Target: a beta-lactamase-inhibitor-like, PepSY-like protein from Chitinophagaceae.

Target sequence, possibly a single domain: MKQSFLLLISLSLFVHTSFAQRIPESKVPASCVQAFHKLYPQVKNYFWEKEHQNFEANWKENGLDHSVAFSATGVFAGSEIDVPLSQIPPQIRDYAAKHHLDIKEASINEDAQHRKTYELDDAKGMAYIFDVQGKWIKTQKAD

Starting nanobody, numbered sequentially along the chain: QVQLVESGGGLVQPGRSLRLSCAASGYTLSLGSMAWYRQAPGKQRELVASIYLLGGTYYADSVKGRFTISRDNGKNTVYLQMNSLKPEDTAVYYCNVLFDDYWGQGTQVTVSS

Co-folded model of the target and the binder:
Amino acid sequence: MKQSFLLLISLSLFVHTSFAQRIPESKVPASCVQAFHKLYPQVKNYFWEKEHQNFEANWKENGLDHSVAFSATGVFAGSEIDVPLSQIPPQIRDYAAKHHLDIKEASINEDAQHRKTYELDDAKGMAYIFDVQGKWIKTQKAD
Amino acid sequence: QVQLVESGGGLVQPGRSLRLSCAASGYTLSLGSMAWYRQAPGKQRELVASIYLLGGTYYADSVKGRFTISRDNGKNTVYLQMNSLKPEDTAVYYCNVLFDDYWGQGTQVTVSS
């Protein structure tokens, strides 16, 4: 289960409202629930979180954490698969080694336009974002 | 080394169906996005359908409602189910790793009476 449980590690880095808040499905817009079931009719064990203005369904599949986000009107807003670091391109792993990053999570993301990025989250609560060619885009606080 | 192998093309009459397959090696399909393109004689290659990281899909207007893209992660294979085929669907069909420049060799689909 992907859960940003940042109680200890996030004392100085998680003053922002980056936490996803778990909510019951009854508080999720019907359009989001309908969109999710249409896309993933086989997923039976999942939970919702509210993250900023989006609603995110979370589940585990083949041992990997999956999530998909929708706007309040049920429009696809992005998706994420958490993966072992071995599934991240070697150029990005080399970046982490060169900068001595203590990587705790890695993921493959798509934004609302299905543009793919790679993300490394370190032990200090920072997210390092890379494009599909492995070029660093930005570093930001991890959710 | 990424390799993509298309199969399932052939000669069919209008109104019939075909199912194309693209088997991938050296690339894990469940961790990426895949596309089918086609190229008719004398025309530019055009996008037909895409399947994205977590299963969202896109279809060109000319095939929407008739074609369905899907994948089987256990077989590391992507499919294009083509129903209600028309002569205008005649082309070589290629699978592609979207956002990367990996292409298969293509499979011919010919729709004629």

Every structure here is predicted, and binding outcomes are inferred from those models, not measured.

## Variant 1: Leu54 to Phe

Changing binder Leu54 to Phe in CDR2 gives a predicted loss against the starting design. Leucine rests against target Tyr40, Trp59, Ser79 and Ile81, with a backbone hydrogen bond to Tyr40. The variant cannot be placed reliably, perhaps because the rigid ring is too bulky here.

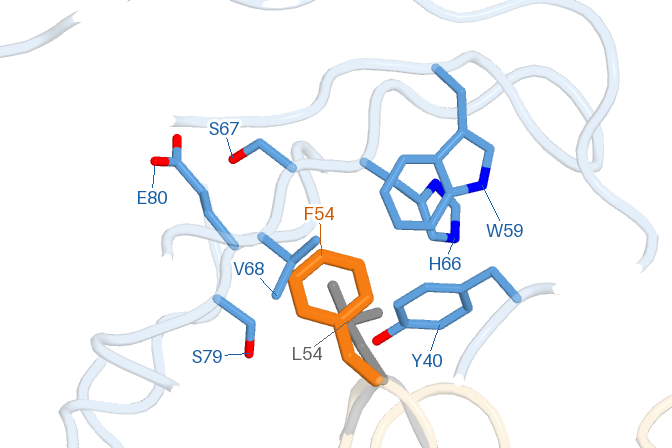
Leu54 to Phe on the earlier pose, with the old side chain gray, the new one orange, and target residues including Tyr40, Trp59 and Ser79 blue. Throughout, dashed lines are the polar contacts of just the one model drawn; the text follows the consensus of the predictions, so the two can differ.

## Variant 2: Tyr52 to Ser

Tyr52 to Ser, also in CDR2, ranks lower than the start. The tyrosine lies against target His114, a contact that serine is probably too short to keep, although the new binding mode is uncertain.

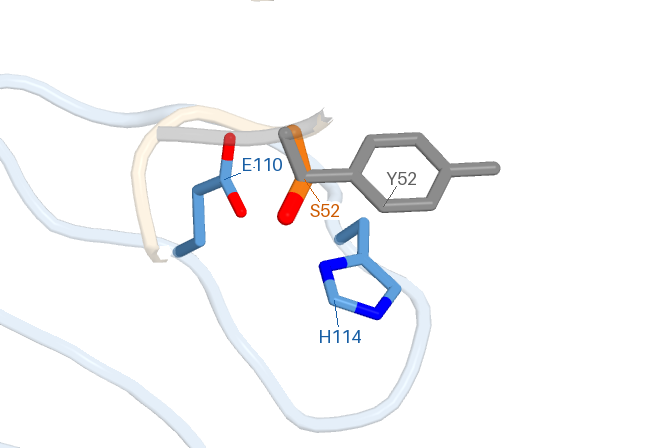
Tyr52 to Ser, overlaid on the earlier pose beside target Glu110 and His114.

## Variant 3: Gly55 to Ser

The calculation disfavors Gly55 to Ser in CDR2. Glycine has no consistent target contact and the variant has no dependable pose, so contacts do not explain the loss.

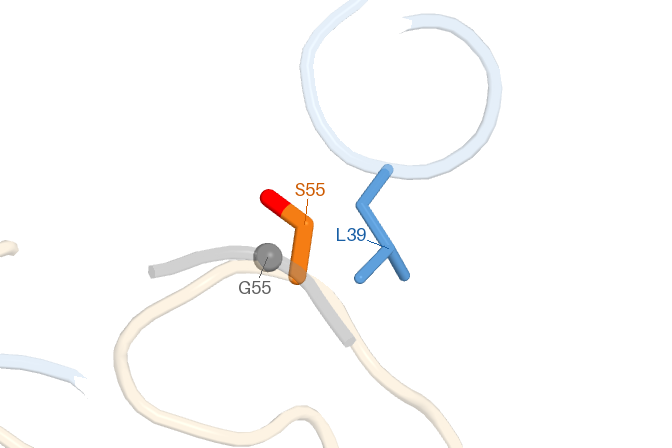
Gly55 to Ser near target Leu39.

## Variant 4: Tyr52 to Pro

Tyr52 to Pro is predicted to bind more weakly, leaving the starting design as the current lead. The ring that meets target His114 is gone and the placement becomes doubtful. Together with the serine result, this suggests that the aromatic side chain matters; proline may also strain the backbone.

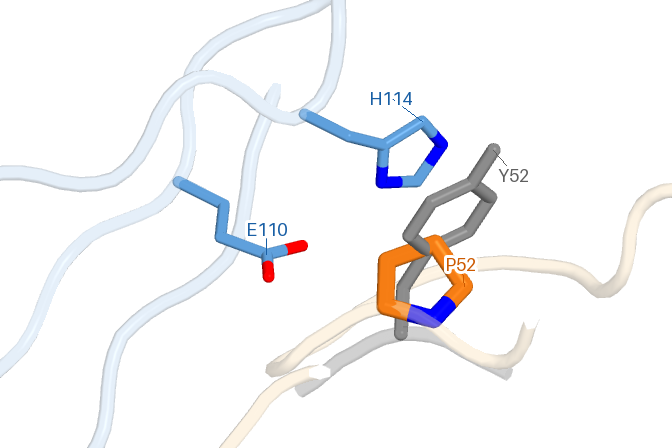
Tyr52 to Pro, set on the earlier pose with target Glu110 and His114.

## Variant 5: Leu31 to Phe and Leu54 to Ser

Leu31 to Phe in CDR1 and Leu54 to Ser in CDR2 together give a predicted gain, and both enter the current lead. Phe31 keeps leucine's contacts with target Ile81, Gln87 and Ile108, reaches Leu64 and Val83, and adds a backbone hydrogen bond to Lys116. The larger ring plausibly covers this mostly hydrophobic patch more fully.

Ser54 trades leucine's packing for contact with target Phe76 and keeps the backbone bond to Tyr40. It also forms side-chain and backbone hydrogen bonds to target Glu110, while binder Ser33 loses its bond to that residue. A hydroxyl suits a carboxylate partner, but neither edit can be credited alone.

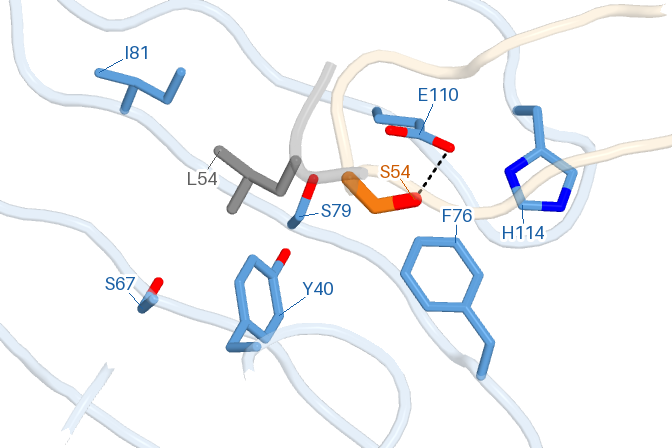
Leu54 to Ser among target Tyr40, Phe76 and Glu110.

## Variant 6: Ser54 to Phe

Ser54 to Phe ranks far lower than the current lead. It removes the hydroxyl that bonds to target Glu110, and no convincing complex emerges. Phenylalanine has now lost to both leucine and serine, which suggests limited room.

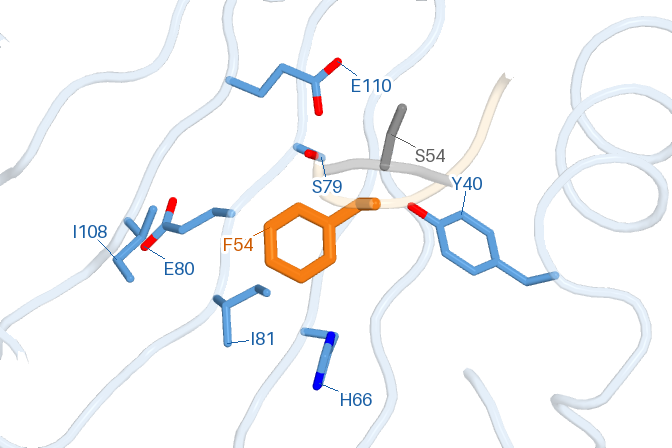
Ser54 to Phe, superimposed on the earlier pose near target Tyr40, Ile81 and Glu110.

## Variant 7: Phe31 to Asp

A large predicted loss follows Phe31 to Asp. A short, charged group replaces the ring that covers target Leu64, Ile81, Val83 and Ile108. The variant's orientation is unresolved, but burying a carboxylate among those nonpolar side chains would likely be costly.

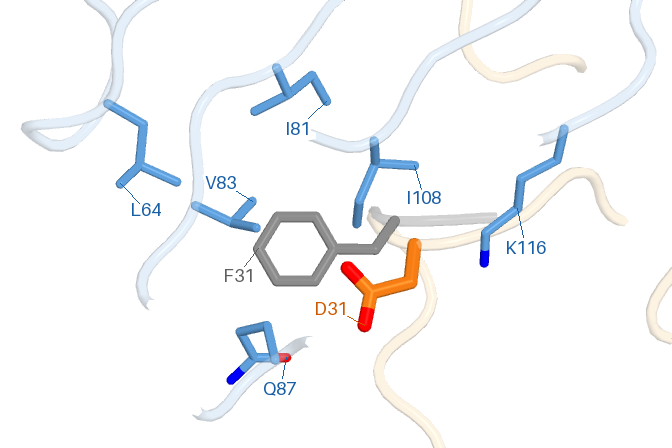
Phe31 to Asp on the earlier pose, with target Leu64, Ile81, Val83 and Ile108.

## Variant 8: Gly32 to Asp and Tyr52 to Leu

Pairing Gly32 to Asp in CDR1 with Tyr52 to Leu is inferior by the score. In the current lead, Gly32 just grazes target Lys116 and Tyr52 meets target His114. With two edits and no trustworthy pose, the loss cannot be assigned to either.

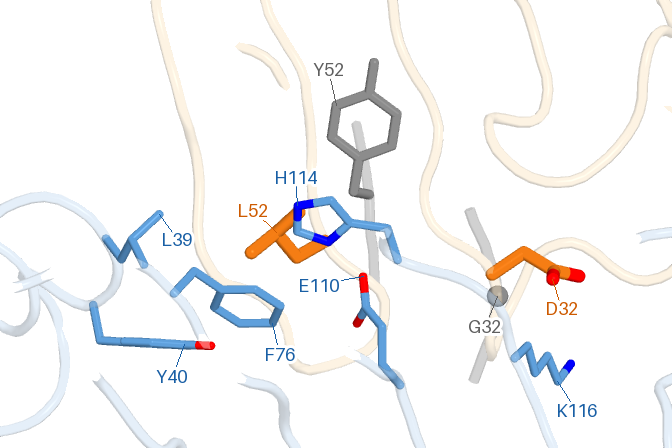
Gly32 to Asp and Tyr52 to Leu, with target Glu110, His114 and Lys116.

## Variant 9: Asp100 to Tyr

Asp100 to Tyr in CDR3 is strongly disfavored by the calculation. Aspartate sits against target Val132, whereas the tyrosine variant finds no clear placement. Added bulk, or the loss of negative charge near target Lys116, could be responsible.

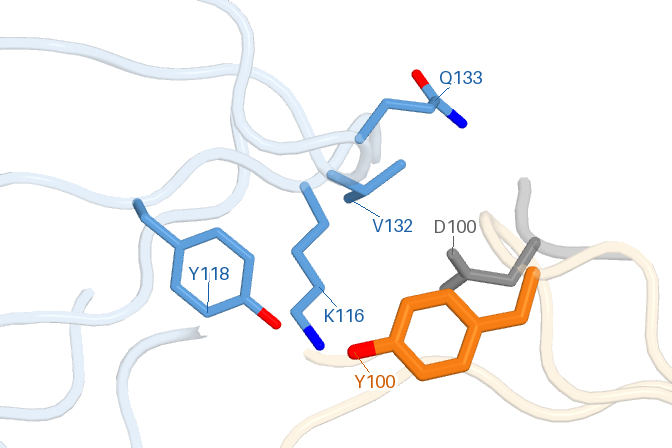
Asp100 to Tyr, overlaid on the earlier pose beside target Lys116, Tyr118 and Val132.

## Variant 10: Leu53 to Ile

With Leu53 to Ile in CDR2, the nanobody is predicted to bind more tightly, and the edit is carried forward. Both side chains touch target Ile81 and Glu110, but isoleucine exchanges Ile108 for Lys116. Since size and hydrophobicity hardly change, branching closer to the backbone probably gives a better fit.

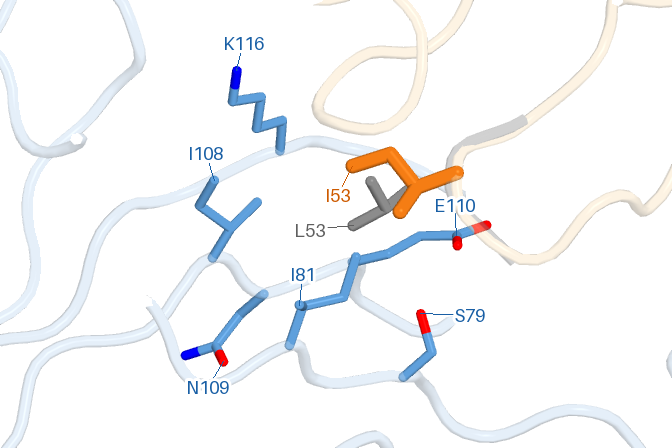
Leu53 to Ile among target Ile81, Ile108, Glu110 and Lys116.

## Variant 11: Gly32 to Ile

Gly32 to Ile produces a large predicted loss. Glycine makes only glancing contact with target Lys116, yet replacing it leaves the complex poorly defined. The loop may need glycine's small size or backbone freedom next to binder Phe31.

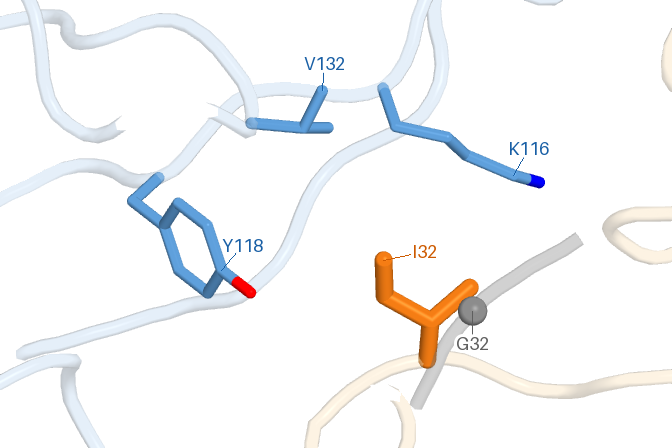
Gly32 to Ile near target Lys116, Tyr118 and Val132.

## Variant 12: Gly32 to Val and Ile53 to Glu

The combination of Gly32 to Val and Ile53 to Glu ranks far lower. The binder docks differently, and Val32 has no stable target partner. Position 53 leaves target Ile81, Glu110 and Lys116 to touch Val132 and hydrogen-bond to Gln133. Repulsion from target Glu110 is a plausible cause, but so is the branched side chain at binder position 32.

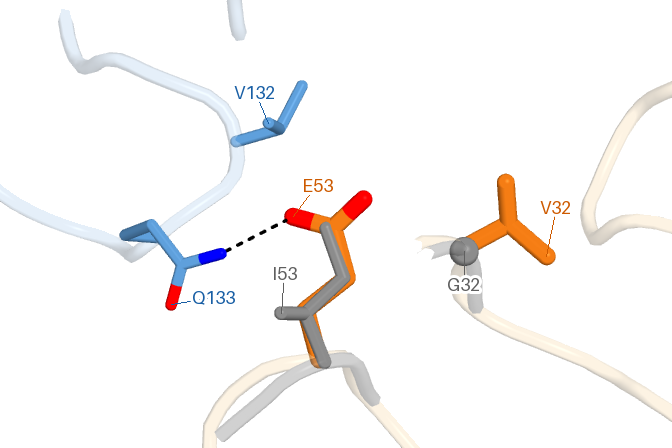
Gly32 to Val and Ile53 to Glu, with the old binder laid onto the new pose beside target Val132 and Gln133.

## Variant 13: Gly32 to Gln

Gly32 to Gln is predicted to bind more weakly than the current lead. Glutamine turns a marginal contact with target Lys116 into a hydrogen bond, but binder Tyr27 loses its own bond to that lysine. Binder Ile53 also parts from target Glu110, and binder Asp100 from target Val132. The new bond seems to come at the expense of the fit across all three loops.

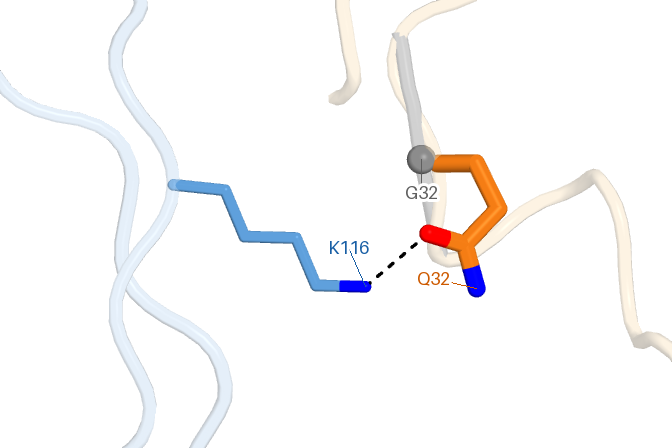
Gly32 to Gln beside target Lys116.

## Variant 14: Asp100 to Glu

The calculation favors Asp100 to Glu, which joins the current lead. Glutamate retains the contact with target Val132 and adds a salt bridge to Lys116. Its extra methylene apparently carries the same negative charge within reach of the lysine.

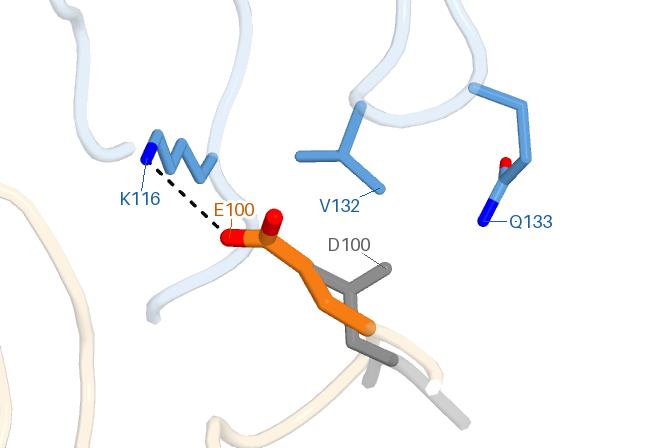
Asp100 to Glu with target Lys116, Val132 and Gln133.

## Variant 15: Phe99 to Trp

Phe99 to Trp in CDR3 ranks about level with the current lead and is not kept. Phenylalanine leans on target Arg115; tryptophan also reaches His114 and makes a backbone hydrogen bond to Gln133. Binder Glu100 gains packing against target Lys116 as well. The contacts leave unexplained why these additions bring no advantage.

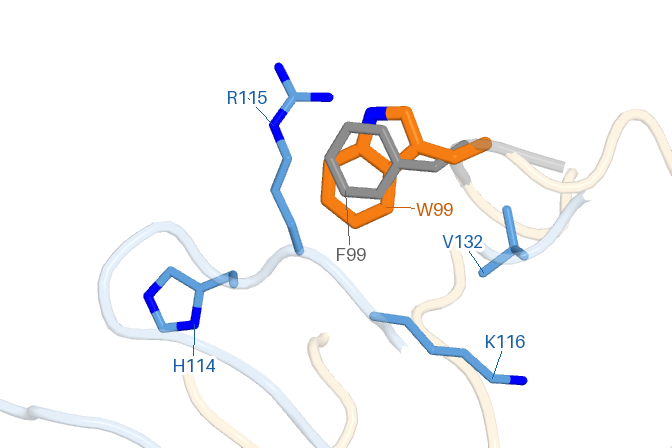
Phe99 to Trp near target His114, Arg115 and Lys116.

## Variant 16: Phe31 to Leu and Ile53 to Leu

Phe31 to Leu and Ile53 to Leu restore two starting residues, and the result is inferior by the score. Leu31 loses target Leu64 but keeps the ring's other partners. Position 53, which touches target Glu110 and Lys116 in the current lead, gives up Lys116 for Ile81 and Ile108. The loss agrees with variant 10, though the separate contribution of Phe31 remains unknown.

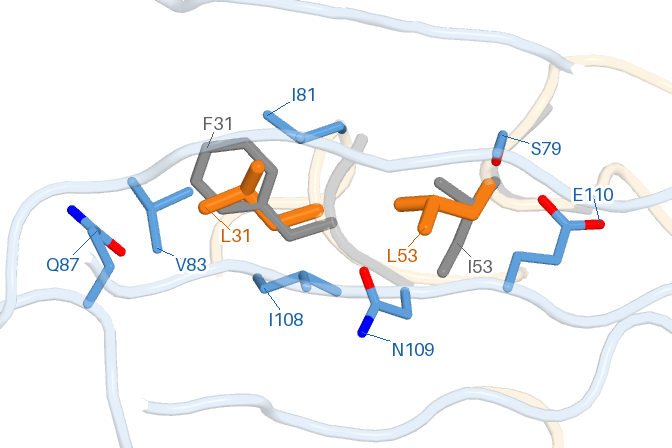
Phe31 to Leu and Ile53 to Leu among target Ile81, Val83, Ile108 and Glu110.

## Variant 17: Tyr27 to Ser and Thr28 to Leu

Tyr27 to Ser with Thr28 to Leu, both in CDR1, is predicted to bind much more weakly. In the current lead, Tyr27 hydrogen-bonds to target Lys116, while Thr28 only brushes target Gln87. Serine may be too short to preserve the bond, but the pose is unreliable and the leucine could also contribute.

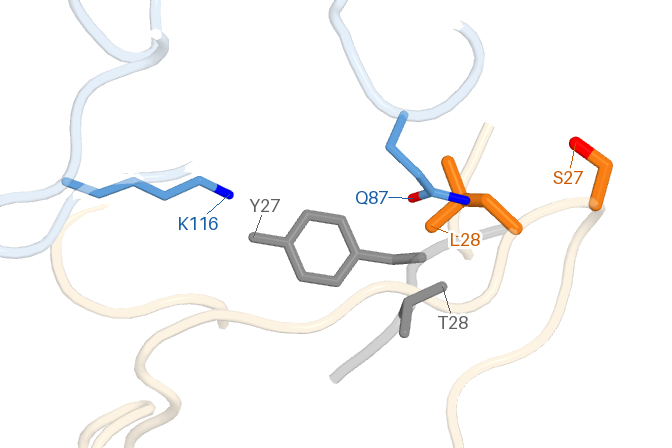
Tyr27 to Ser and Thr28 to Leu, placed on the earlier pose with target Gln87 and Lys116.

## Final design

Variant 14 is the best overall, carrying Leu31 to Phe, Leu53 to Ile, Leu54 to Ser and Asp100 to Glu. It ranks far higher than the start, and its interface is predicted with confidence.

Final sequence: QVQLVESGGGLVQPGRSLRLSCAASGYTLSFGSMAWYRQAPGKQRELVASIYISGGTYYADSVKGRFTISRDNGKNTVYLQMNSLKPEDTAVYYCNVLFEDYWGQGTQVTVSS

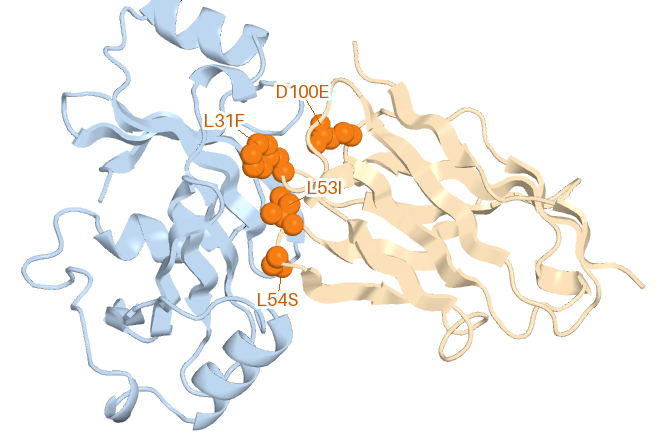
The final complex, with the target pale blue, the binder pale orange and side chains that differ from the start as orange spheres.

## What the predictions favor

The predictions favor a binder that covers the target's hydrophobic patch at Leu64, Ile81, Val83 and Ile108 while engaging its Glu110 and Lys116. Binder position 31 suits a large nonpolar side chain and position 54 a small hydrogen-bond donor, although Phe31 and Ser54 earn their gain only as a pair. Single edits support isoleucine over leucine at 53, against target Glu110 and Lys116, and glutamate over aspartate at 100, where it forms the salt bridge.

Aromatic binder residues complete the modelled interface: Tyr27 bonds to target Lys116, Tyr52 meets target His114, and Phe99 meets target Arg115, where tryptophan does about as well.

The calculations argue against phenylalanine at 54, aspartate at 31, tyrosine at 100 and removal of the ring at 52. Glutamate at 53 and the changes at 27 and 28 are suspect, though seen only in pairs. Gly32 and Gly55 are best kept: they make little or no target contact, yet every variant replacing either ranks lower.